Target, a bacterial EthD domain-containing protein: MVKLIFCLRRKPGMSPQDFRDYWANHHAPLVQKHARALGIQRYVQSYTLPSSGFSRIADARGAPEAFDGVAELWFTSTSDMKERGATEEGRAAGRALLEDEARFIDLARSPLWISEEKEFL

Starting binder, a nanobody (VHH) of 121 residues: EVQLVESGGGTVQPGGSLRLSCEVSGTTGSIAAMGWDRQAPGKQRELVATIFSGGSIVYADSVKGRFAISRDKDKNTVYLEMNNLKPEDTAVYYCDVRERDSSGKVSERSWGQGTQVTVSS

Predicted structure:
Amino acid sequence: MVKLIFCLRRKPGMSPQDFRDYWANHHAPLVQKHARALGIQRYVQSYTLPSSGFSRIADARGAPEAFDGVAELWFTSTSDMKERGATEEGRAAGRALLEDEARFIDLARSPLWISEEKEFL
Amino acid sequence: EVQLVESGGGTVQPGGSLRLSCEVSGTTGSIAAMGWDRQAPGKQRELVATIFSGGSIVYADSVKGRFAISRDKDKNTVYLEMNNLKPEDTAVYYCDVRERDSSGKVSERSWGQGTQVTVSS
């Protein structure tokens, strides 16, 4: 299993609530629609909570500004991702997702990368 | 029971304009989002525009710069100004609404019956 991590910043001018609503209610169904074509095994959205009482944890570490949320997507392997992404259906699915992301995500400030996991608990 | 009544559809020549409206009644929660989707013959329903309670607006790429969504909060009415209409804009246009309950949970979309827009020479 490999995981794509996507740390999201909302587009300028979009409120945190409107961003969360679009992401959960408009974008997520599109991810679900294309999950099989792209080989997505699991999809999780993590919504950044208001930092009431928790800003000290970040401050103690000198942490930079939090993202508005984190998307996590699991795949069988990087080879399967590449193979499925190269099919006609996979390319169309990838374009559809990117187009929708550009509607609510500040893509230039939203890093993403592929990871391996090791569970310790 | 949420009821949505669309109006303003019709037949216009390419380059023409139409204004759709949708009156929403019977809501039990607050309005989280209002919008328009469309469905052309033989195609899947697709996003046109959404306006969120925070004022954020999202458009499909194909209509950006030509269509404008707005709402009248006093009347719970959403509008779609459609300018420079093209034959590919021919579709049934559906109004939708999502409510937010007292716990903050956003509902599934409630849909109108649809109004036909036809753009032909």

Residues are numbered sequentially along each chain, not by an antibody scheme. The site on the target is mostly helical, made up of Gln17, Asp18, Asp21, Tyr22, Asn25, His26, Lys33 and Arg103, with Gly13, Met14 and Ser15 in an adjoining loop. The starting nanobody meets it with CDR2, CDR3 and part of its framework.

Every structure and outcome here is a computed view of the interface, not a laboratory measurement. Each variant is made from the working design, the best so far, and compared with it.

## Position 53

What does p.Ser53Thr do in the binder's CDR2? The variant ranks lower than the starting design and is set aside. Ser53 forms a hydrogen bond with the target's Gln17. Threonine keeps the hydroxyl and adds a methyl group close to the backbone, which may crowd the loop. That is only a guess, since the variant cannot be placed on the target with confidence.

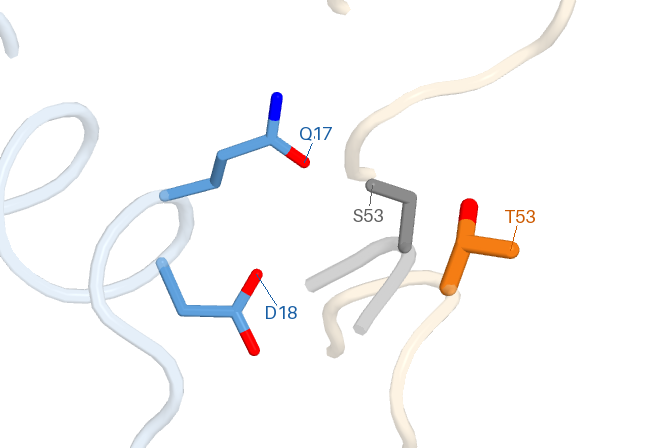
The p.Ser53Thr substitution near Gln17 and Asp18, with the old side chain in gray, the new one in orange and target residues in blue. Here and below, any dashes link polar atoms that lie close in one sampled model; the text counts only contacts that most of the models share.

## Positions 52 and 55

How do p.Phe52Thr and p.Gly55Leu fare together in CDR2? They are predicted to destabilize the complex greatly, so the starting design stays. The binder's Phe52 lies against the target's Asp18, Asp21, Tyr22 and His26, while Gly55 only grazes Asp18. Threonine offers much less nonpolar surface than the ring, and leucine adds bulk where there was no side chain. Either could be responsible, and no reliable pose emerges to distinguish them.

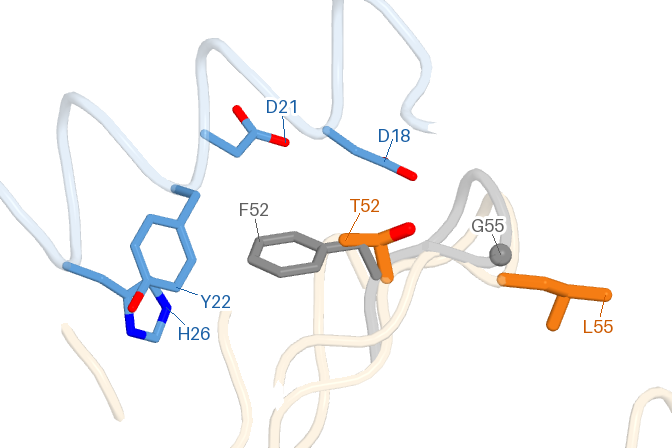
The p.Phe52Thr and p.Gly55Leu variant laid onto the earlier pose, with target Asp18, Asp21, Tyr22 and His26.

## Position 52

What about p.Phe52Leu on its own? This variant ranks far higher and becomes the working design. Leu52 still rests against the target's Asp18 and Tyr22 but gives up the ring's contacts with Asp21 and His26. Touching more residues does not guarantee a better fit: a smaller, more flexible hydrophobic side chain may settle against the helix more comfortably than a rigid ring.

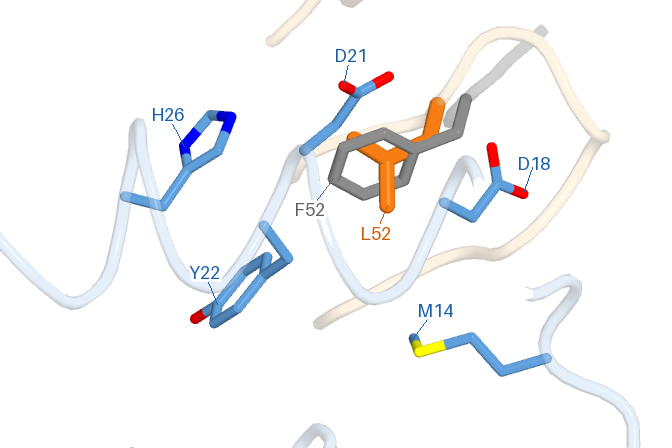
The p.Phe52Leu substitution beside target Asp18, Asp21, Tyr22 and His26.

## Positions 50 and 58

What follows from combining p.Thr50Asp and p.Val58Met in CDR2? The pair ranks far below the working design and is dropped. The binder's Thr50 lies against the target's His26, whereas Asp50 forms a salt bridge with Arg103, as the binder's Asp37 now does too. Val58 sits against the target's Tyr22 and Arg103; Met58 keeps Arg103 but trades Tyr22 for Met14.

The binder also shifts. Its Ser56 gains a hydrogen bond to the target's Ser15 backbone, but Gln44 loses its bond to Lys33, and Arg98 leaves Asn25 for His26. The new salt bridges apparently do not make up for the rearrangement, though neither substitution can be blamed alone.

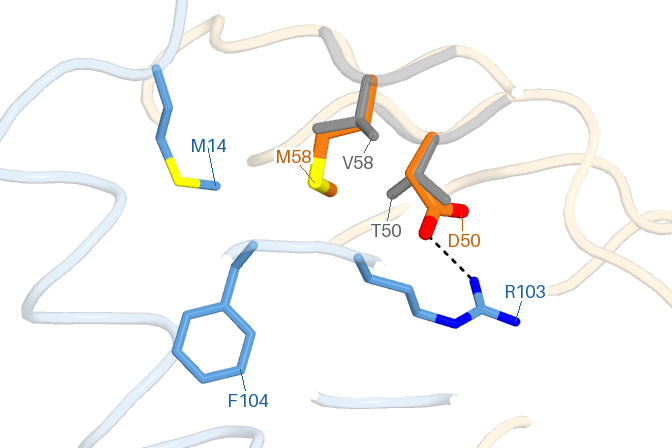
The p.Thr50Asp and p.Val58Met substitutions near target Met14, Arg103 and Phe104, with the old binder laid onto the new pose.

## Position 54

How does CDR2 respond to p.Gly54Asn? The substitution is predicted to destabilize the complex severely and is not kept. The binder's Gly54 makes a backbone hydrogen bond to the target's Asp18, and with asparagine the placement of the binder becomes uncertain. Glycine takes up little room and permits backbone angles that most residues resist, so the loop may need one or both properties here.

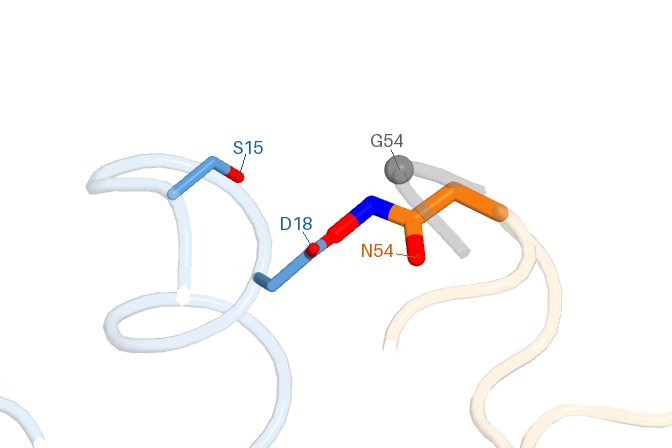
The p.Gly54Asn substitution next to target Ser15 and Asp18.

## Positions 52 and 56

What happens when p.Leu52Phe is paired with p.Ser56Thr? The variant ranks lower, leaving Leu52 and Ser56 in the working design. Phe52 regains the target's Asp21 and His26 alongside Asp18 and Tyr22. Thr56 behaves like serine, nestling against Met14 and Asp18 and hydrogen bonding to Asp18 through both backbone and side chain. The drop agrees with the earlier preference for leucine at 52, but threonine's own effect is not isolated.

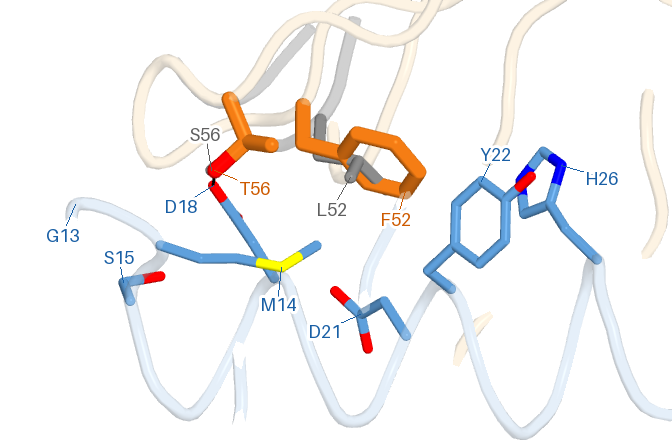
The p.Leu52Phe and p.Ser56Thr substitutions among target Met14, Ser15, Asp18, Asp21, Tyr22 and His26.

## Position 105

What is the effect of p.Lys105Arg in CDR3? The ranking is essentially unchanged, and the working design keeps lysine. Neither side chain makes a lasting contact with the target, and both are long and positively charged, so there is probably little for the interface to sense.

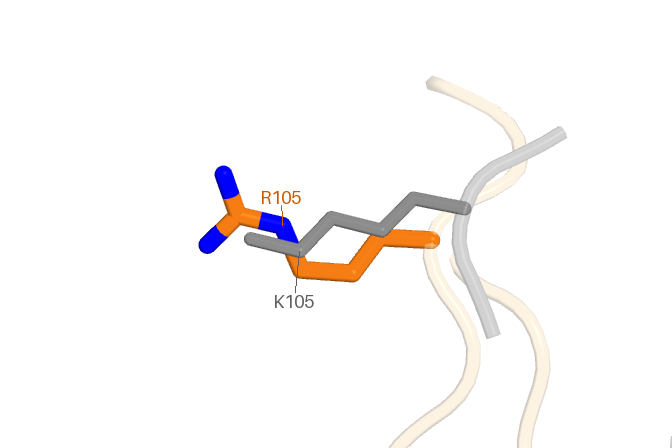
The p.Lys105Arg substitution, with no target residue close enough to be drawn.

## Position 57

And p.Ile57Ser in CDR2? It ranks about level with the working design and is not adopted. Replacing a hydrophobic side chain with a small polar one is a substantial chemical change, but neither engages the target consistently. A residue can lie between interface positions, here the binder's Ser56 and Val58, and seemingly contribute little itself.

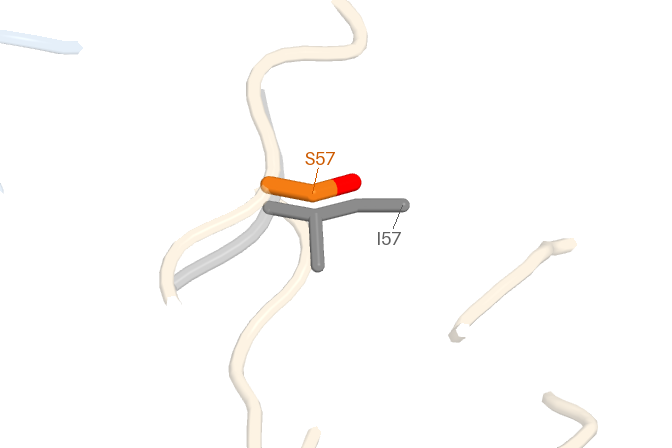
The p.Ile57Ser substitution, with no target residue near enough to appear.

## Position 58

How does p.Val58Leu compare? It is predicted to destabilize the complex strongly, so valine stays. The binder's Val58 sits against the target's Tyr22 and Arg103, while Leu58 leaves both and meets Met14. The binder moves much as it did in the variant containing Met58: Gln44 loses the target's Lys33, Arg98 slides from Asn25 to His26, and Ser56 bonds to the Ser15 backbone. With only one substitution involved, this suggests that a longer side chain at 58 is enough to displace the binder.

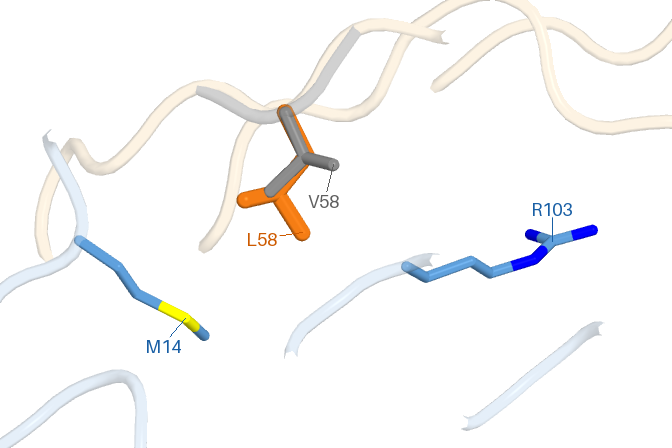
The p.Val58Leu substitution near target Met14 and Arg103, with the old binder laid onto the new pose.

## Positions 98 and 105

What do p.Arg98Trp and p.Lys105Arg do together in CDR3? They are predicted to stabilize the complex greatly, and both join Leu52 in the new working design. The binder's Arg98 touches the target's Asn25 and hydrogen bonds to its backbone. Trp98 instead spreads across Asp21, Tyr22, Asn25 and His26, where its broad ring seems well suited to a helix face bearing aromatic side chains.

The binder's Arg109 takes over the hydrogen bond to the Asn25 backbone, and framework Leu47 gains contact with His26. Arg105 still has no lasting partner and made no real difference alone, so tryptophan very likely accounts for the gain.

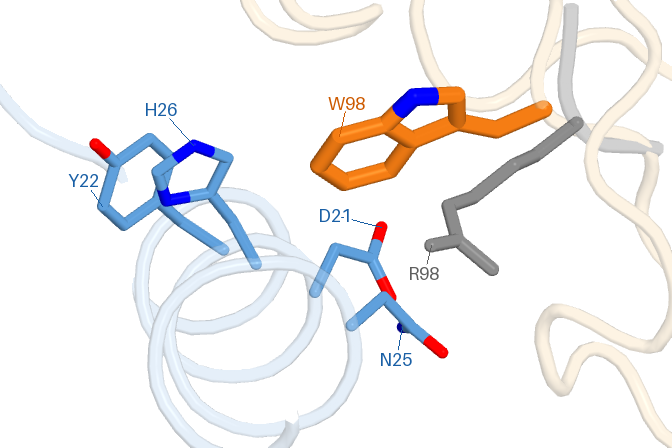
The p.Arg98Trp substitution against target Asp21, Tyr22, Asn25 and His26.

## Positions 54 and 59

Where do p.Gly54Ala and p.Tyr59Asn leave the design? This CDR2 variant ranks far lower and is discarded. Local contacts do not explain the drop: Ala54 keeps the backbone hydrogen bond to the target's Asp18, and Asn59, like tyrosine, only brushes Arg103.

Elsewhere, the binder's Ala32 and Leu52 reach the target's Asp21, and the Ser53 backbone bonds to Asp18. However, Trp98 loses Asp21 and Tyr22, and Leu47 loses His26. Loosened packing around tryptophan may be the cost, although it could stem from either substitution.

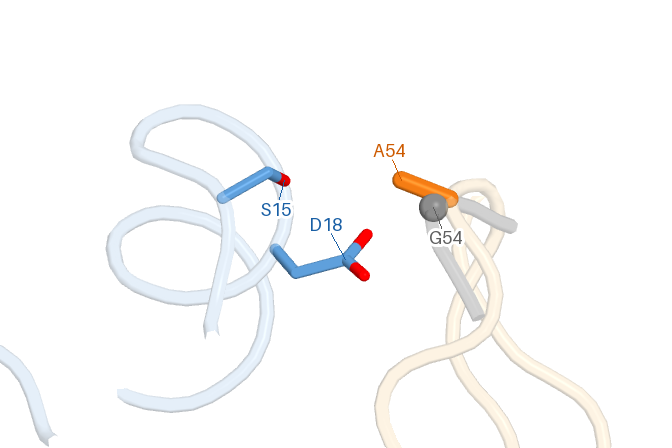
The p.Gly54Ala substitution beside target Ser15 and Asp18.

## Position 55

What does p.Gly55Tyr bring to CDR2? A large predicted destabilization of the complex, so it is not retained. In the current working design, the Gly55 backbone hydrogen bonds to the target's Asp18, whereas Tyr55 makes only a glancing contact. The binder shifts, separating its Gln44 from Lys33, Leu47 from His26 and Trp98 from Asp21. A side chain here probably disturbs the loop's close approach to Asp18, with consequences across the interface.

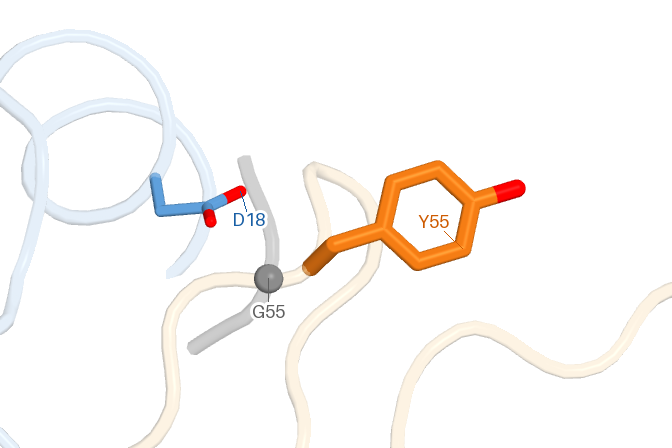
The p.Gly55Tyr substitution next to target Asp18.

## Positions 55 and 58

How do p.Gly55Ala and p.Val58Ile perform as a pair? They rank far lower, and the working design stands. Even with alanine's small side chain, position 55 loses its backbone hydrogen bond to the target's Asp18. Ile58 preserves valine's contacts with Tyr22 and Arg103 and adds Met14. The binder's Thr50 gains Tyr22 and His26, but Trp98 loses Asp21 and Tyr22, and Leu47 leaves His26. The pattern fits a need for glycine at 55, though isoleucine may share responsibility.

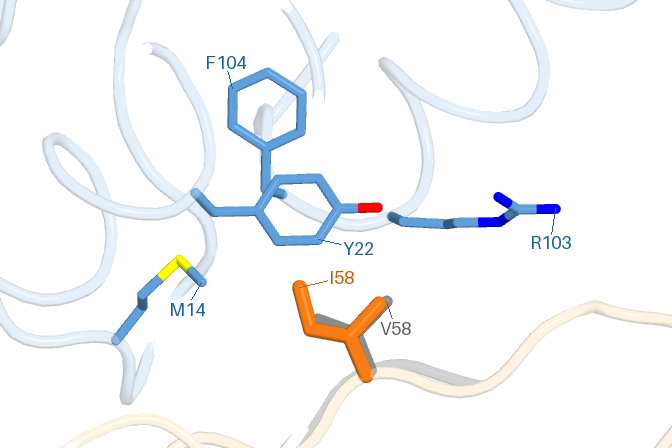
The p.Val58Ile substitution among target Met14, Tyr22, Arg103 and Phe104.

## Positions 55 and 59

What comes of p.Gly55Asp with p.Tyr59Leu? The combination is predicted to destabilize the complex markedly and is left behind. The binder's Asp55 loses the backbone hydrogen bond to the target's Asp18 and brings a like charge near it, while Leu59 remains at the fringe of Arg103. Thr50 gains the target's His26 and Leu52 gains Asp21, but Leu47 loses His26 and Arg103, and Trp98 loses Asp21.

Repulsion may contribute, as may Leu59. Still, uncharged tyrosine and alanine at 55 lose the same bond, so removal of glycine is the likelier common cause.

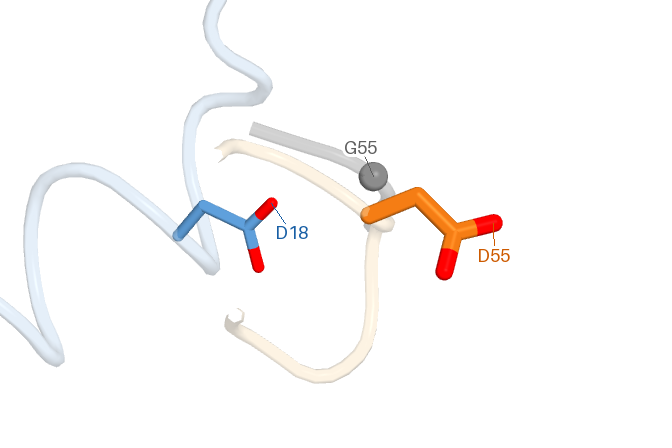
The p.Gly55Asp substitution beside target Asp18.

## Positions 52 and 53

What is the result of p.Leu52Glu with p.Ser53Thr? The variant ranks far lower and is not carried forward. In the working design, Leu52 rests against the target's Asp18 and Tyr22, while Ser53 now only skims Gln17 and Asp18. The variant yields no dependable pose. Glutamate would replace hydrophobic packing with negative charge near Asp18 and Asp21, a plausible mismatch, but Thr53 also ranked lower alone, so both may contribute.

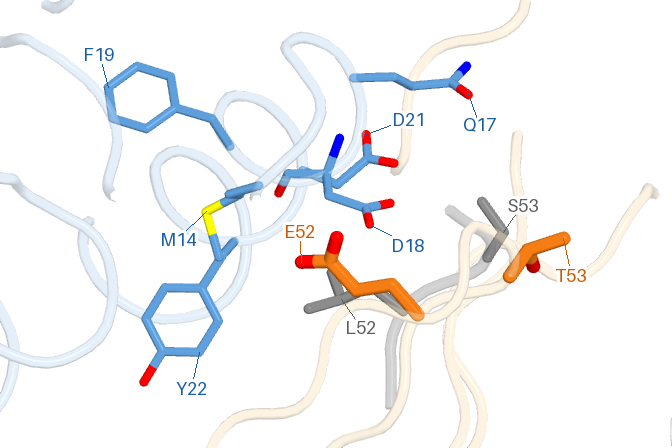
The p.Leu52Glu and p.Ser53Thr variant laid onto the earlier pose, with target Gln17, Asp18, Asp21 and Tyr22.

## What this target wants

The best design overall carries p.Phe52Leu, p.Arg98Trp and p.Lys105Arg. It ranks far above the start, and its interface is predicted with confidence.

Final sequence: EVQLVESGGGTVQPGGSLRLSCEVSGTTGSIAAMGWDRQAPGKQRELVATILSGGSIVYADSVKGRFAISRDKDKNTVYLEMNNLKPEDTAVYYCDVWERDSSGRVSERSWGQGTQVTVSS

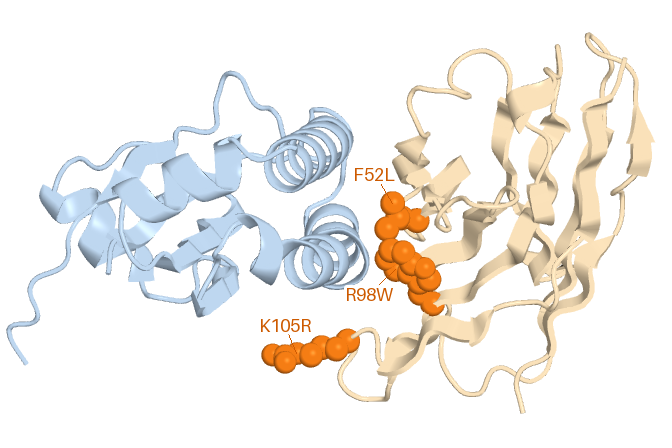
The final complex, with the target in pale blue, the binder in pale orange and side chains that differ from the start as orange spheres.

The predictions favor a broad aromatic side chain at binder position 98, covering the target's Asp21, Tyr22, Asn25 and His26, and a medium-sized hydrophobic leucine at 52, against Asp18 and Tyr22. They favor compact valine at 58, beside Tyr22 and Arg103. Around the target's Asp18, they favor glycines at 54 and 55 for backbone hydrogen bonding, with a small hydroxyl side chain at 56.

Other binder contacts support the modelled interface but were never varied. Framework Gln44 bonds to the target's Lys33, and Leu47 lies against His26 and Arg103. In CDR3, Arg100 forms a salt bridge with Asp21, Val106 rests on Asp21 and Asn25, and Arg109 bonds to the Asn25 backbone. Positions 57 and 105 appear tolerant of the substitutions tried.

The predictions argue against adding side chains at 54 or 55, enlarging 58, or using threonine at 53 or phenylalanine at 52. Polar or acidic residues at 52, aspartate at 50 and replacements for Tyr59 also appear only in lower-ranking variants, though always alongside another substitution.